Reshaping a nanobody against a glutaredoxin family protein

The starting design was a nanobody (VHH) for which modelling found no convincing position on its target, a glutaredoxin family protein from Candidatus Marinimicrobia. Nothing here was measured, and every structure and effect is a prediction.

Target sequence: MIKHYPLLRFYTKENCQLCNVALEIVKRVAKKLKFTLETVDITQSDDLMMKYGIEIPVIEIDGNLEFKNEVNEKDLLRSIKKYSTEYVT

Starting nanobody: EVQLQASGGGFVQPGGSLRLSCAASGSGFIIDDMGWFRQAPGKEREFVSAIFMGGGSSSYYADSVKGRFTISRDNSKNTVYLQMNSLRAEDTATYYCAPRARDAYGTPRIYWGQGTQVTVSS

In silico complex, binder last:
């Protein structure tokens, strides 16, 4: 039984093709694992533009940077499970 | 391989203008986005401007350069320009271009060019 569902923070902007591809993968994984999804528009902050601007899509899980530029479903599943308190039997 | 040539820096008086170029070349690469960054001695690197190619092109500027700098692209030359007008002493820095490009396997990466020096001195 899972007692903690991680927070996935998805850094993006409007009109981002790589972000759209990554979001479709996130949506597929959401059908398989429980987590909270928060989207963040980086264009709202010079600090976010410096940090992640040309690296979006960027995925943080429970505040830890996990993916930049792209993601695949296998790696995303593995990463989310790392932050879950699910016990595998 | 992506090859980068950043140029156009120089010595200029306050109120002057410079145009920086960043030319990217190489077979098998698609340039997705381009960023300009700068770093003055003893300071952290800071964001200057970016142009994104997805969907519809969009350009972004740091607050300190809005209205003075313009980023643009020449699609026929795979080159991005930074037009810098009304230059001030605080614009003195090494300027770096950083394209995001996909290689032959579709893997996006950021490539940092060599910097070009901009010196604004009265």
């Amino acid at each position: 039984m899972i007692k903690h569902y991680p927070l996935l923070r998805f850094y993006t902007k409007e009109n981002c093709q790589l972000c759209n591809v990554a979001l479709e993968i996130v949506k597929r994984v959401a059908k398989k694992l429980k987590f909270t999804l928060e989207t963040v528009d980086i264009t709202q902050s010079d600090d976010l533009m410096m940090k992640y601007g040309i690296e979006i899509p960027v995925i943080e899980i429970d505040g830890n940077l996990e993916f930049k530029n792209e993601v695949n479903e296998k790696d995303l599943l593995r990463s989310i499970k790392k932050y879950s308190t699910e016990y595998v039997t | 391989e992506v090859q980068l040539q950043a140029s156009g820096g120089g010595f200029v008086q306050p109120g002057g203008s410079l145009r920086l170029s960043c030319a990217a070349s190489g077979s098998g690469f698609i340039i997705d986005d381009m960023g300009w960054f700068r770093q003055a001695p003893g300071k952290e690197r800071e964001f200057v401007s970016a142009i994104f190619m997805g969907g519809g092109s969009s350009s972004y500027y740091a607050d300190s350069v809005k209205g003075r700098f313009t980023i643009s692209r020449d699609n026929s030359k795979n080159t991005v320009y930074l037009q810098m007008n009304s230059l001030r002493a605080e614009d003195t820095a090494t300027y770096y271009c950083a394209p995001r490009a996909r290689d032959a396997y579709g893997t996006p990466r950021i490539y940092w060019g060599q910097g070009t020096q901009v010196t604004v001195s009265s």

Numbering runs sequentially along each chain, not by an antibody scheme. All mutations were in the nanobody, and each candidate was compared with its parent, the best design up to that point.

The first candidate changed F to W at position 52 (CDR2) and P to N at 108 (CDR3), neither with known contacts. Predicted binding was lower. The nanobody still had no reliable placement, leaving the drop unexplained.

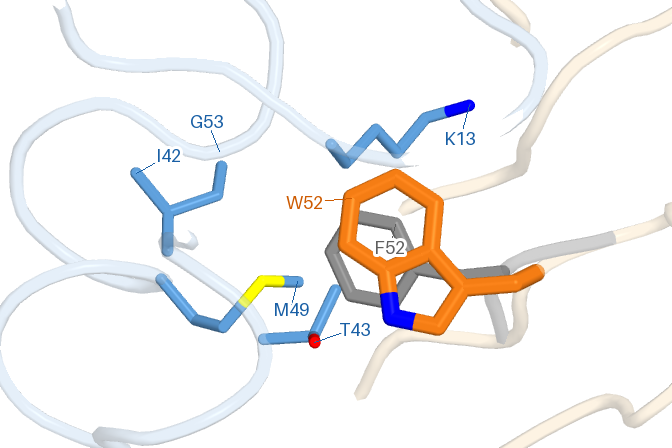
F to W at 52 near target K13, M49 and G53, with the old binder overlaid on the new pose, the old side chain gray, the new orange and target residues blue. These views use one predicted model apiece and draw its polar contacts as dashes; only those that persist from model to model count as bonds in the text.

Next came G to N at 56 (CDR2) and T to Y at 107 (CDR3), again without known contacts. Modelling suggested that the pair loosened binding. No dependable pose emerged to show why.

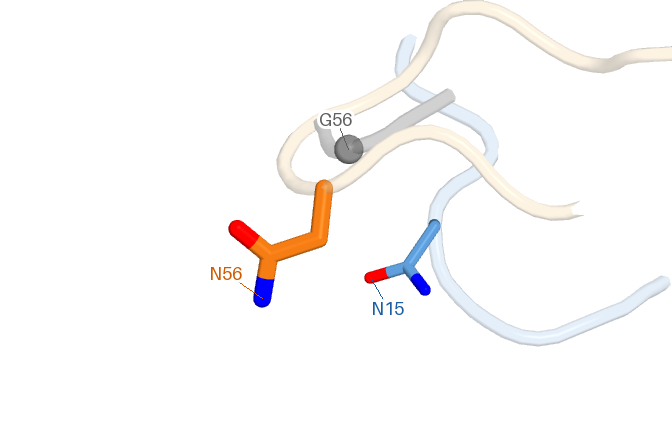
G to N at 56, with target N15.

D to N at 33 altered a CDR1 residue whose partners were also unknown. The complex was predicted to be far tighter, and this candidate became the parent. It now had a defined pose, with N33 packing against target I54 and hydrogen-bonding to its backbone. Asparagine has aspartate's size but is neutral and can donate a hydrogen bond, which probably suited this greasy spot next to the target's acidic E55.

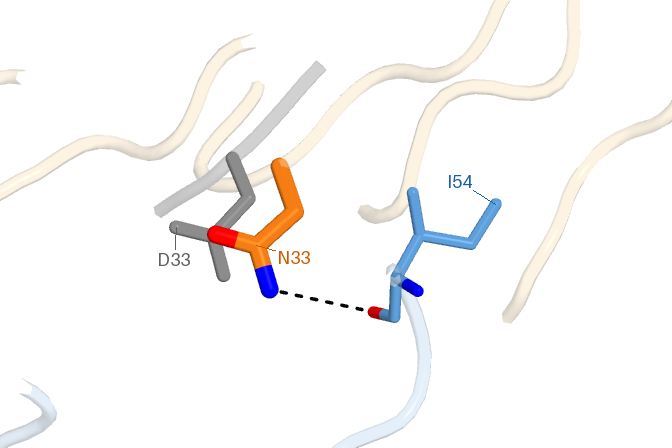
D to N at 33, with target I54.

Two CDR3 mutations followed, R to N at 100 and I to W at 110. R100 had hydrogen-bonded to target N69 and the backbone of E55 and I56, while I110 lay against target I54 and E55. Predicted binding was severely impaired, and the pose became uncertain. Asparagine may have been too short, tryptophan too bulky, or both.

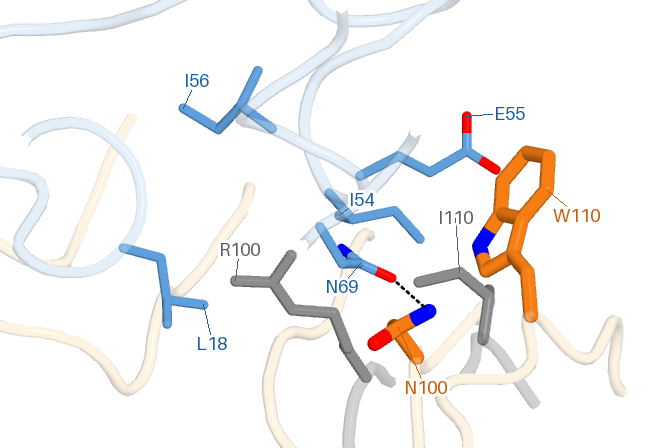
R to N at 100 and I to W at 110, with target I54, E55, I56 and N69.

N to W at 33 replaced the amide bonded to target I54. Computed binding was much lower, with no trustworthy pose. A large ring probably could not reproduce that close polar fit.

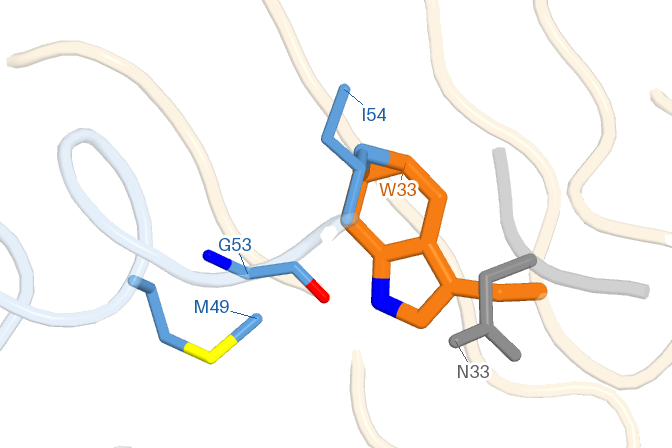
N to W at 33, with target M49, G53 and I54.

G to D at 35 changed a CDR1 residue that only grazed target I54. The model suggested far looser binding and no longer placed the nanobody reliably. Aspartate likely forced bulk and charge against a hydrophobic side chain.

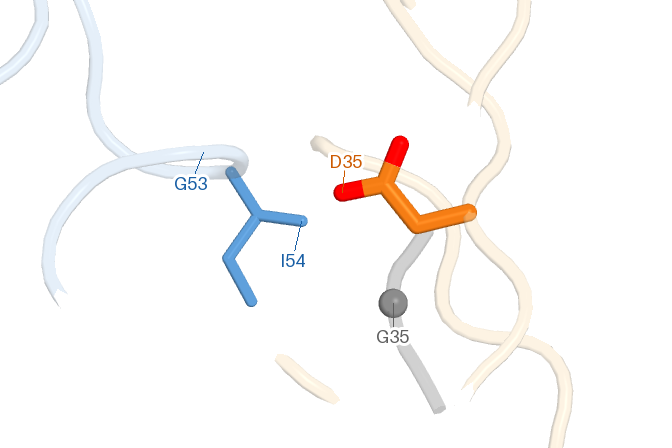
G to D at 35, with target G53 and I54.

A to L at 50 enlarged a CDR2 residue that brushed target M49 and I54. The complex was likely looser than the parent's. Leucine packed against target M49, G53 and I54, but nanobody F52 lost its packing on M49 and G53, and R100 its bond to target N69. The added bulk seemed to win local contact at the expense of others.

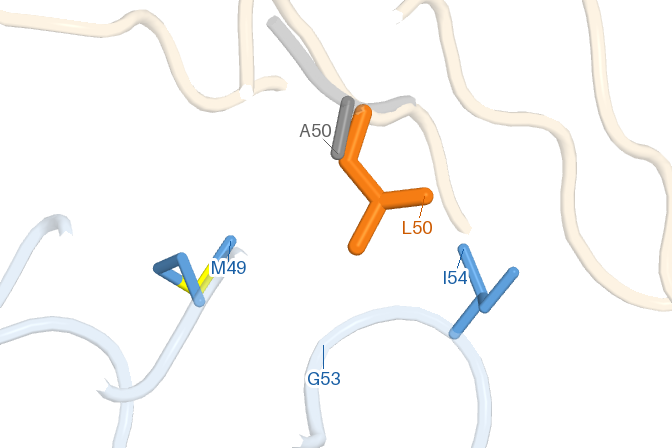
A to L at 50, with target M49, G53 and I54.

R to W at 100 exchanged only the arginine bonded to target E55, I56 and N69. Predicted binding was badly impaired, and the pose was in doubt. This isolated the importance of R100, whose long reach and multiple hydrogen-bond donors tryptophan presumably could not match.

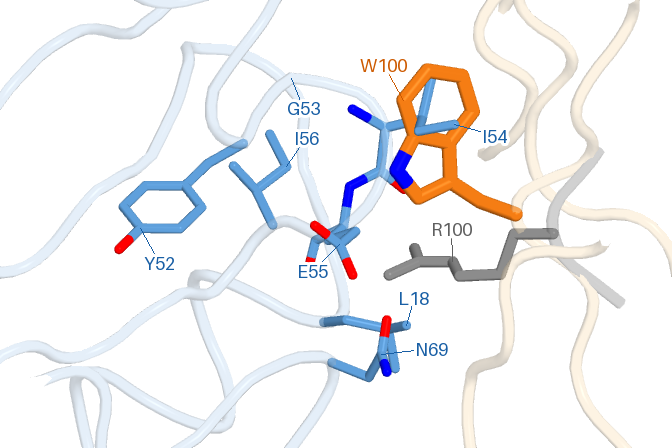
R to W at 100 overlaid on the parent's pose, with target E55, I56 and N69.

Another candidate combined R to F at 102 with P to Y at 108. R102 had skimmed target L18 and E70, while P108 packed against target N69 and E70 and bonded to N69 through its own backbone. Expected binding was far lower. With no reliable pose, neither ring could be singled out as the cause.

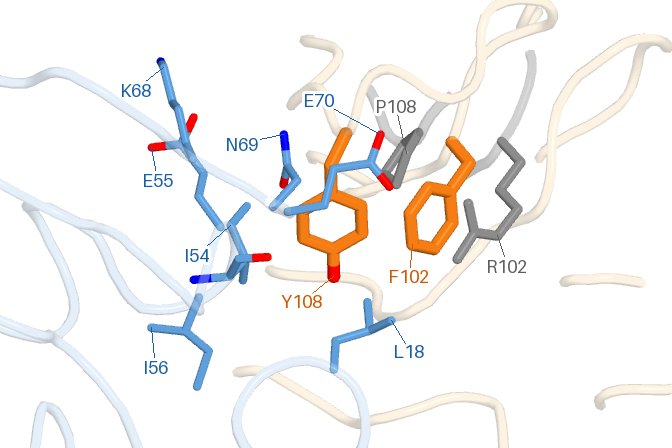
R to F at 102 and P to Y at 108 overlaid on the parent's pose, with target L18, N69 and E70.

R to Y at 100 and I to M at 110 revisited the two residues flanking target E55. The modelled complex suggested much looser binding. Y100 rested on target I54, E55 and N69 without arginine's hydrogen bonds, and M110 packed only on I54. Nanobody R102 gained a bond to target N69, while F37 lost its packing on I54. Aromatic contact apparently made a poor substitute for the backbone bonds, though methionine may have shared the blame.

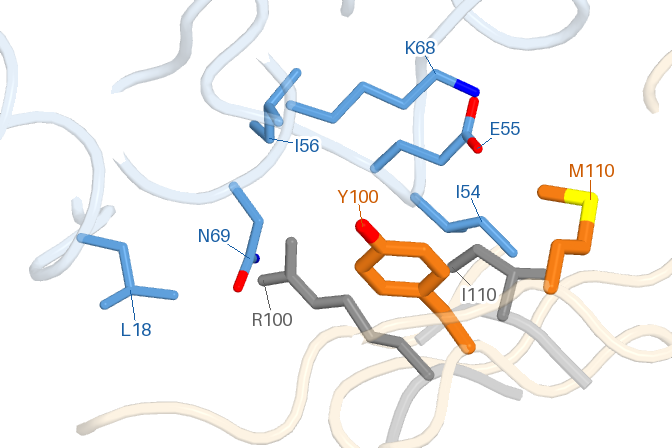
R to Y at 100 and I to M at 110, with target I54, E55, I56 and N69.

N to W at 33 was then paired with G to D at 35, both at residues facing target I54. The complex was likely far looser and had no settled pose. Each mutation had been costly alone, and neither rescued the other.

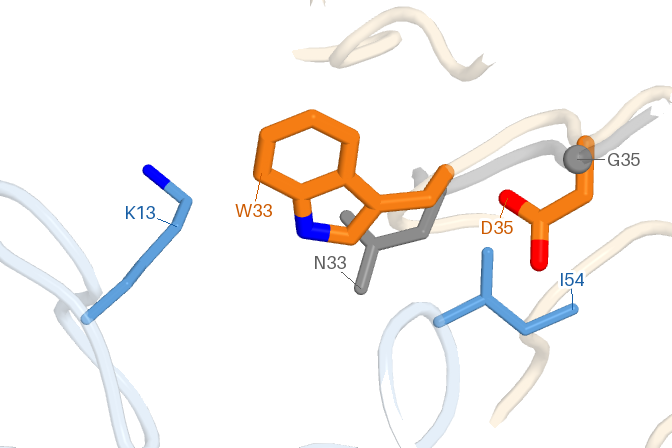
N to W at 33 and G to D at 35 overlaid on the parent's pose, with target K13 and I54.

R to Q at 109 came with I to V at 110. R109 had no lasting target contact, whereas I110 packed against target I54 and E55. Predicted binding improved, making this the new parent. Q109 lightly touched target N69, V110 kept both packing partners, and R100 added a bond to the backbone of target I54. The smaller valine may have let R100 settle closer, but the two mutations were not tested separately.

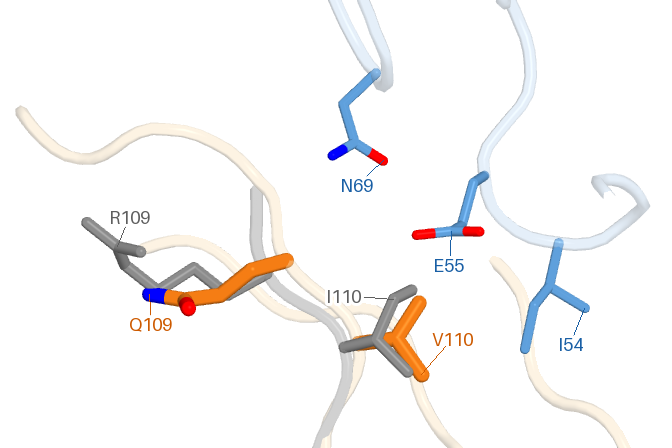
R to Q at 109 and I to V at 110, with target I54, E55 and N69.

D to G at 32 removed a CDR1 side chain that just reached target L18. Computed binding was lower. Glycine made no persistent contact, but so small a loss hardly explained the result; a floppier loop beside N33 was one possibility.

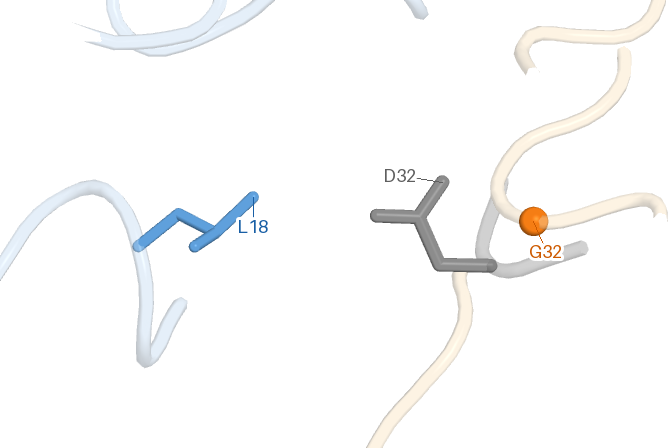
D to G at 32, with target L18.

T to R at 107 was combined with V to I at 110. T107 had packed against and hydrogen-bonded to target E70, and V110 lay on target I54 and E55. Modelling suggested that binding loosened. I110 kept the same partners, but R107 scarcely reached E70. Nanobody R102 formed a salt bridge to E70, which apparently did not offset losing threonine's bond, restoring the larger isoleucine, or both.

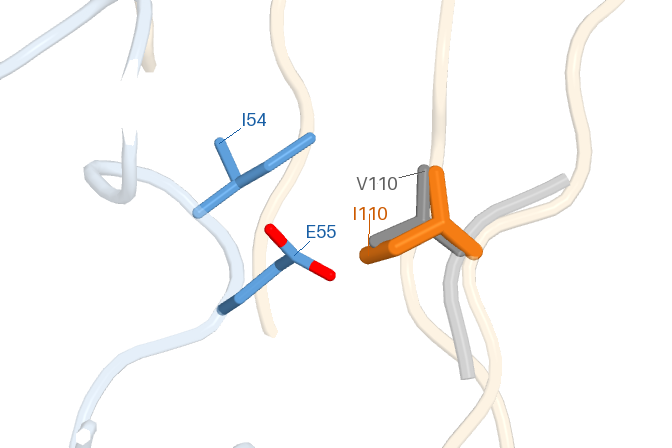
V to I at 110, with target I54 and E55.

P to Q at 108 replaced the proline lying against target N69 and E70. The complex was likely about as tight as the parent's, and the parent was retained. Glutamine kept the backbone bond and packing with N69 but lost E70, suggesting that the proline ring was dispensable.

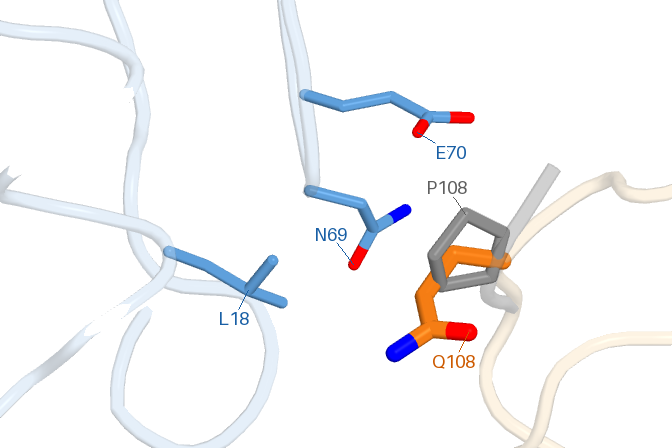
P to Q at 108, with target L18, N69 and E70.

A to G at 50 accompanied R to M at 100. A50 had brushed target M49 and I54, while R100 bonded to target N69 and the backbone from I54 to I56. Predicted binding was greatly impaired, with no credible pose. Methionine is long but has no side-chain hydrogen-bond donor, a likely cause, although glycine's share was unknown.

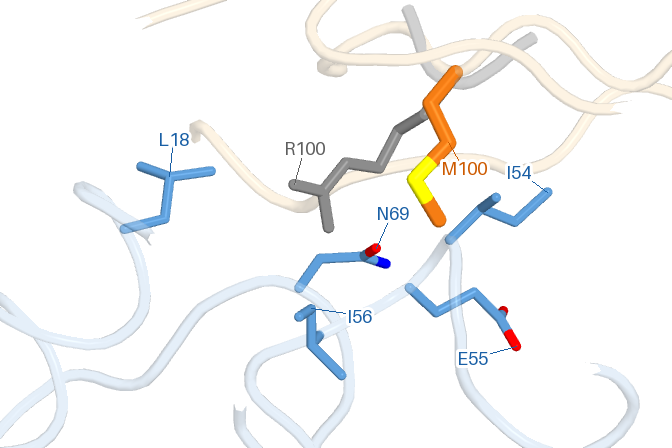
R to M at 100 overlaid on the parent's pose, with target I54, E55, I56 and N69.

G to H at 55, a CDR2 residue grazing target N15, was tried with R to Y at 100, again replacing the backbone-bonding arginine. Expected binding was much lower, and the placement was unreliable. This matched every earlier loss of R100 and revealed little about histidine.

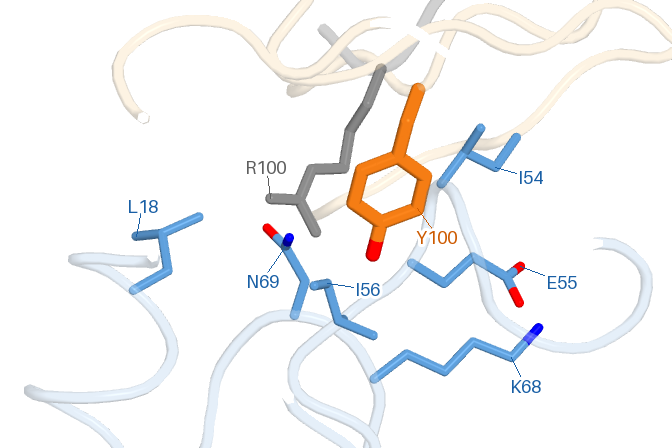
R to Y at 100, with target I54, E55, I56 and N69.

R to W at 102 was paired with P to G at 108. R102 had made only glancing contact with target L18, and P108 bonded to target N69 and packed on N69 and E70. The modelled complex suggested tighter binding, and both mutations were kept. W102 packed against target L18 and N69, while G108 retained the backbone bond to N69. Tryptophan plausibly covered the leucine better, with glycine making room. That would fit the poor showing of F102 with bulky Y108, but neither mutation was isolated.

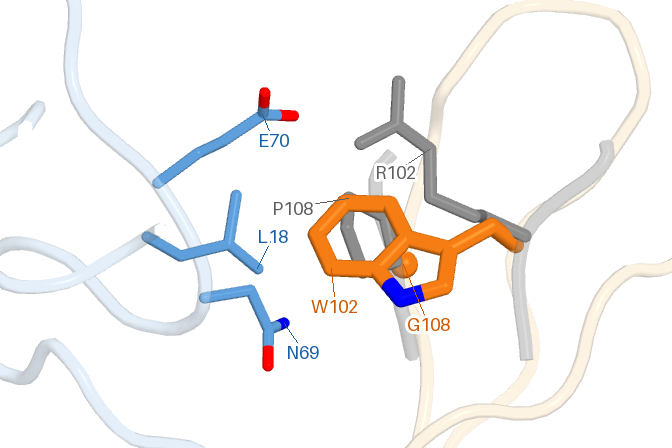
R to W at 102 and P to G at 108, with target L18, N69 and E70.

That candidate was the best overall, with a confidently modelled interface and far better predicted binding than the start. It carried N33, W102, G108, Q109 and V110.

Final nanobody: EVQLQASGGGFVQPGGSLRLSCAASGSGFIIDNMGWFRQAPGKEREFVSAIFMGGGSSSYYADSVKGRFTISRDNSKNTVYLQMNSLRAEDTATYYCAPRAWDAYGTGQVYWGQGTQVTVSS

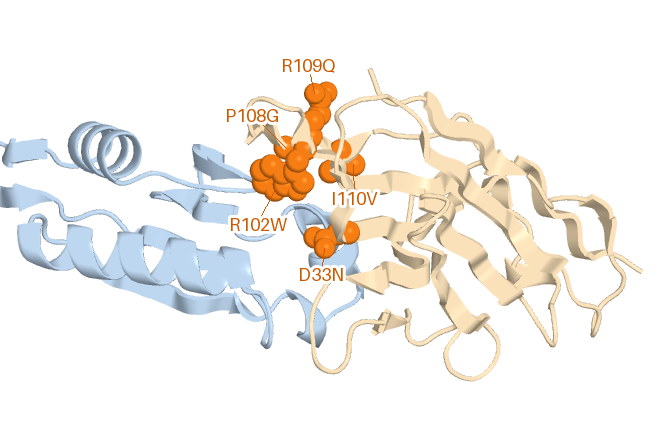
The final complex, with the target pale blue, the nanobody pale orange and side chains that differ from the start as orange spheres.

Above all, the predictions favor hydrogen bonds to the target's backbone from I54 to I56, supplied by a small neutral amide at nanobody position 33 and arginine at 100, which also reaches target N69. Around these they favor hydrophobic cover: nanobody F37, F47, F52 and Y60 share the patch formed by target M49, M50 and I54, and V110 meets I54 and E55. Target L18 and N69 appear to suit tryptophan at 102 together with glycine at 108, whose backbone bonds to N69.

The predictions argue against replacing R100, putting tryptophan at 33, aspartate at 35 or leucine at 50, and stripping D32 to glycine. More contact helped little when it came at the cost of the central hydrogen bonds.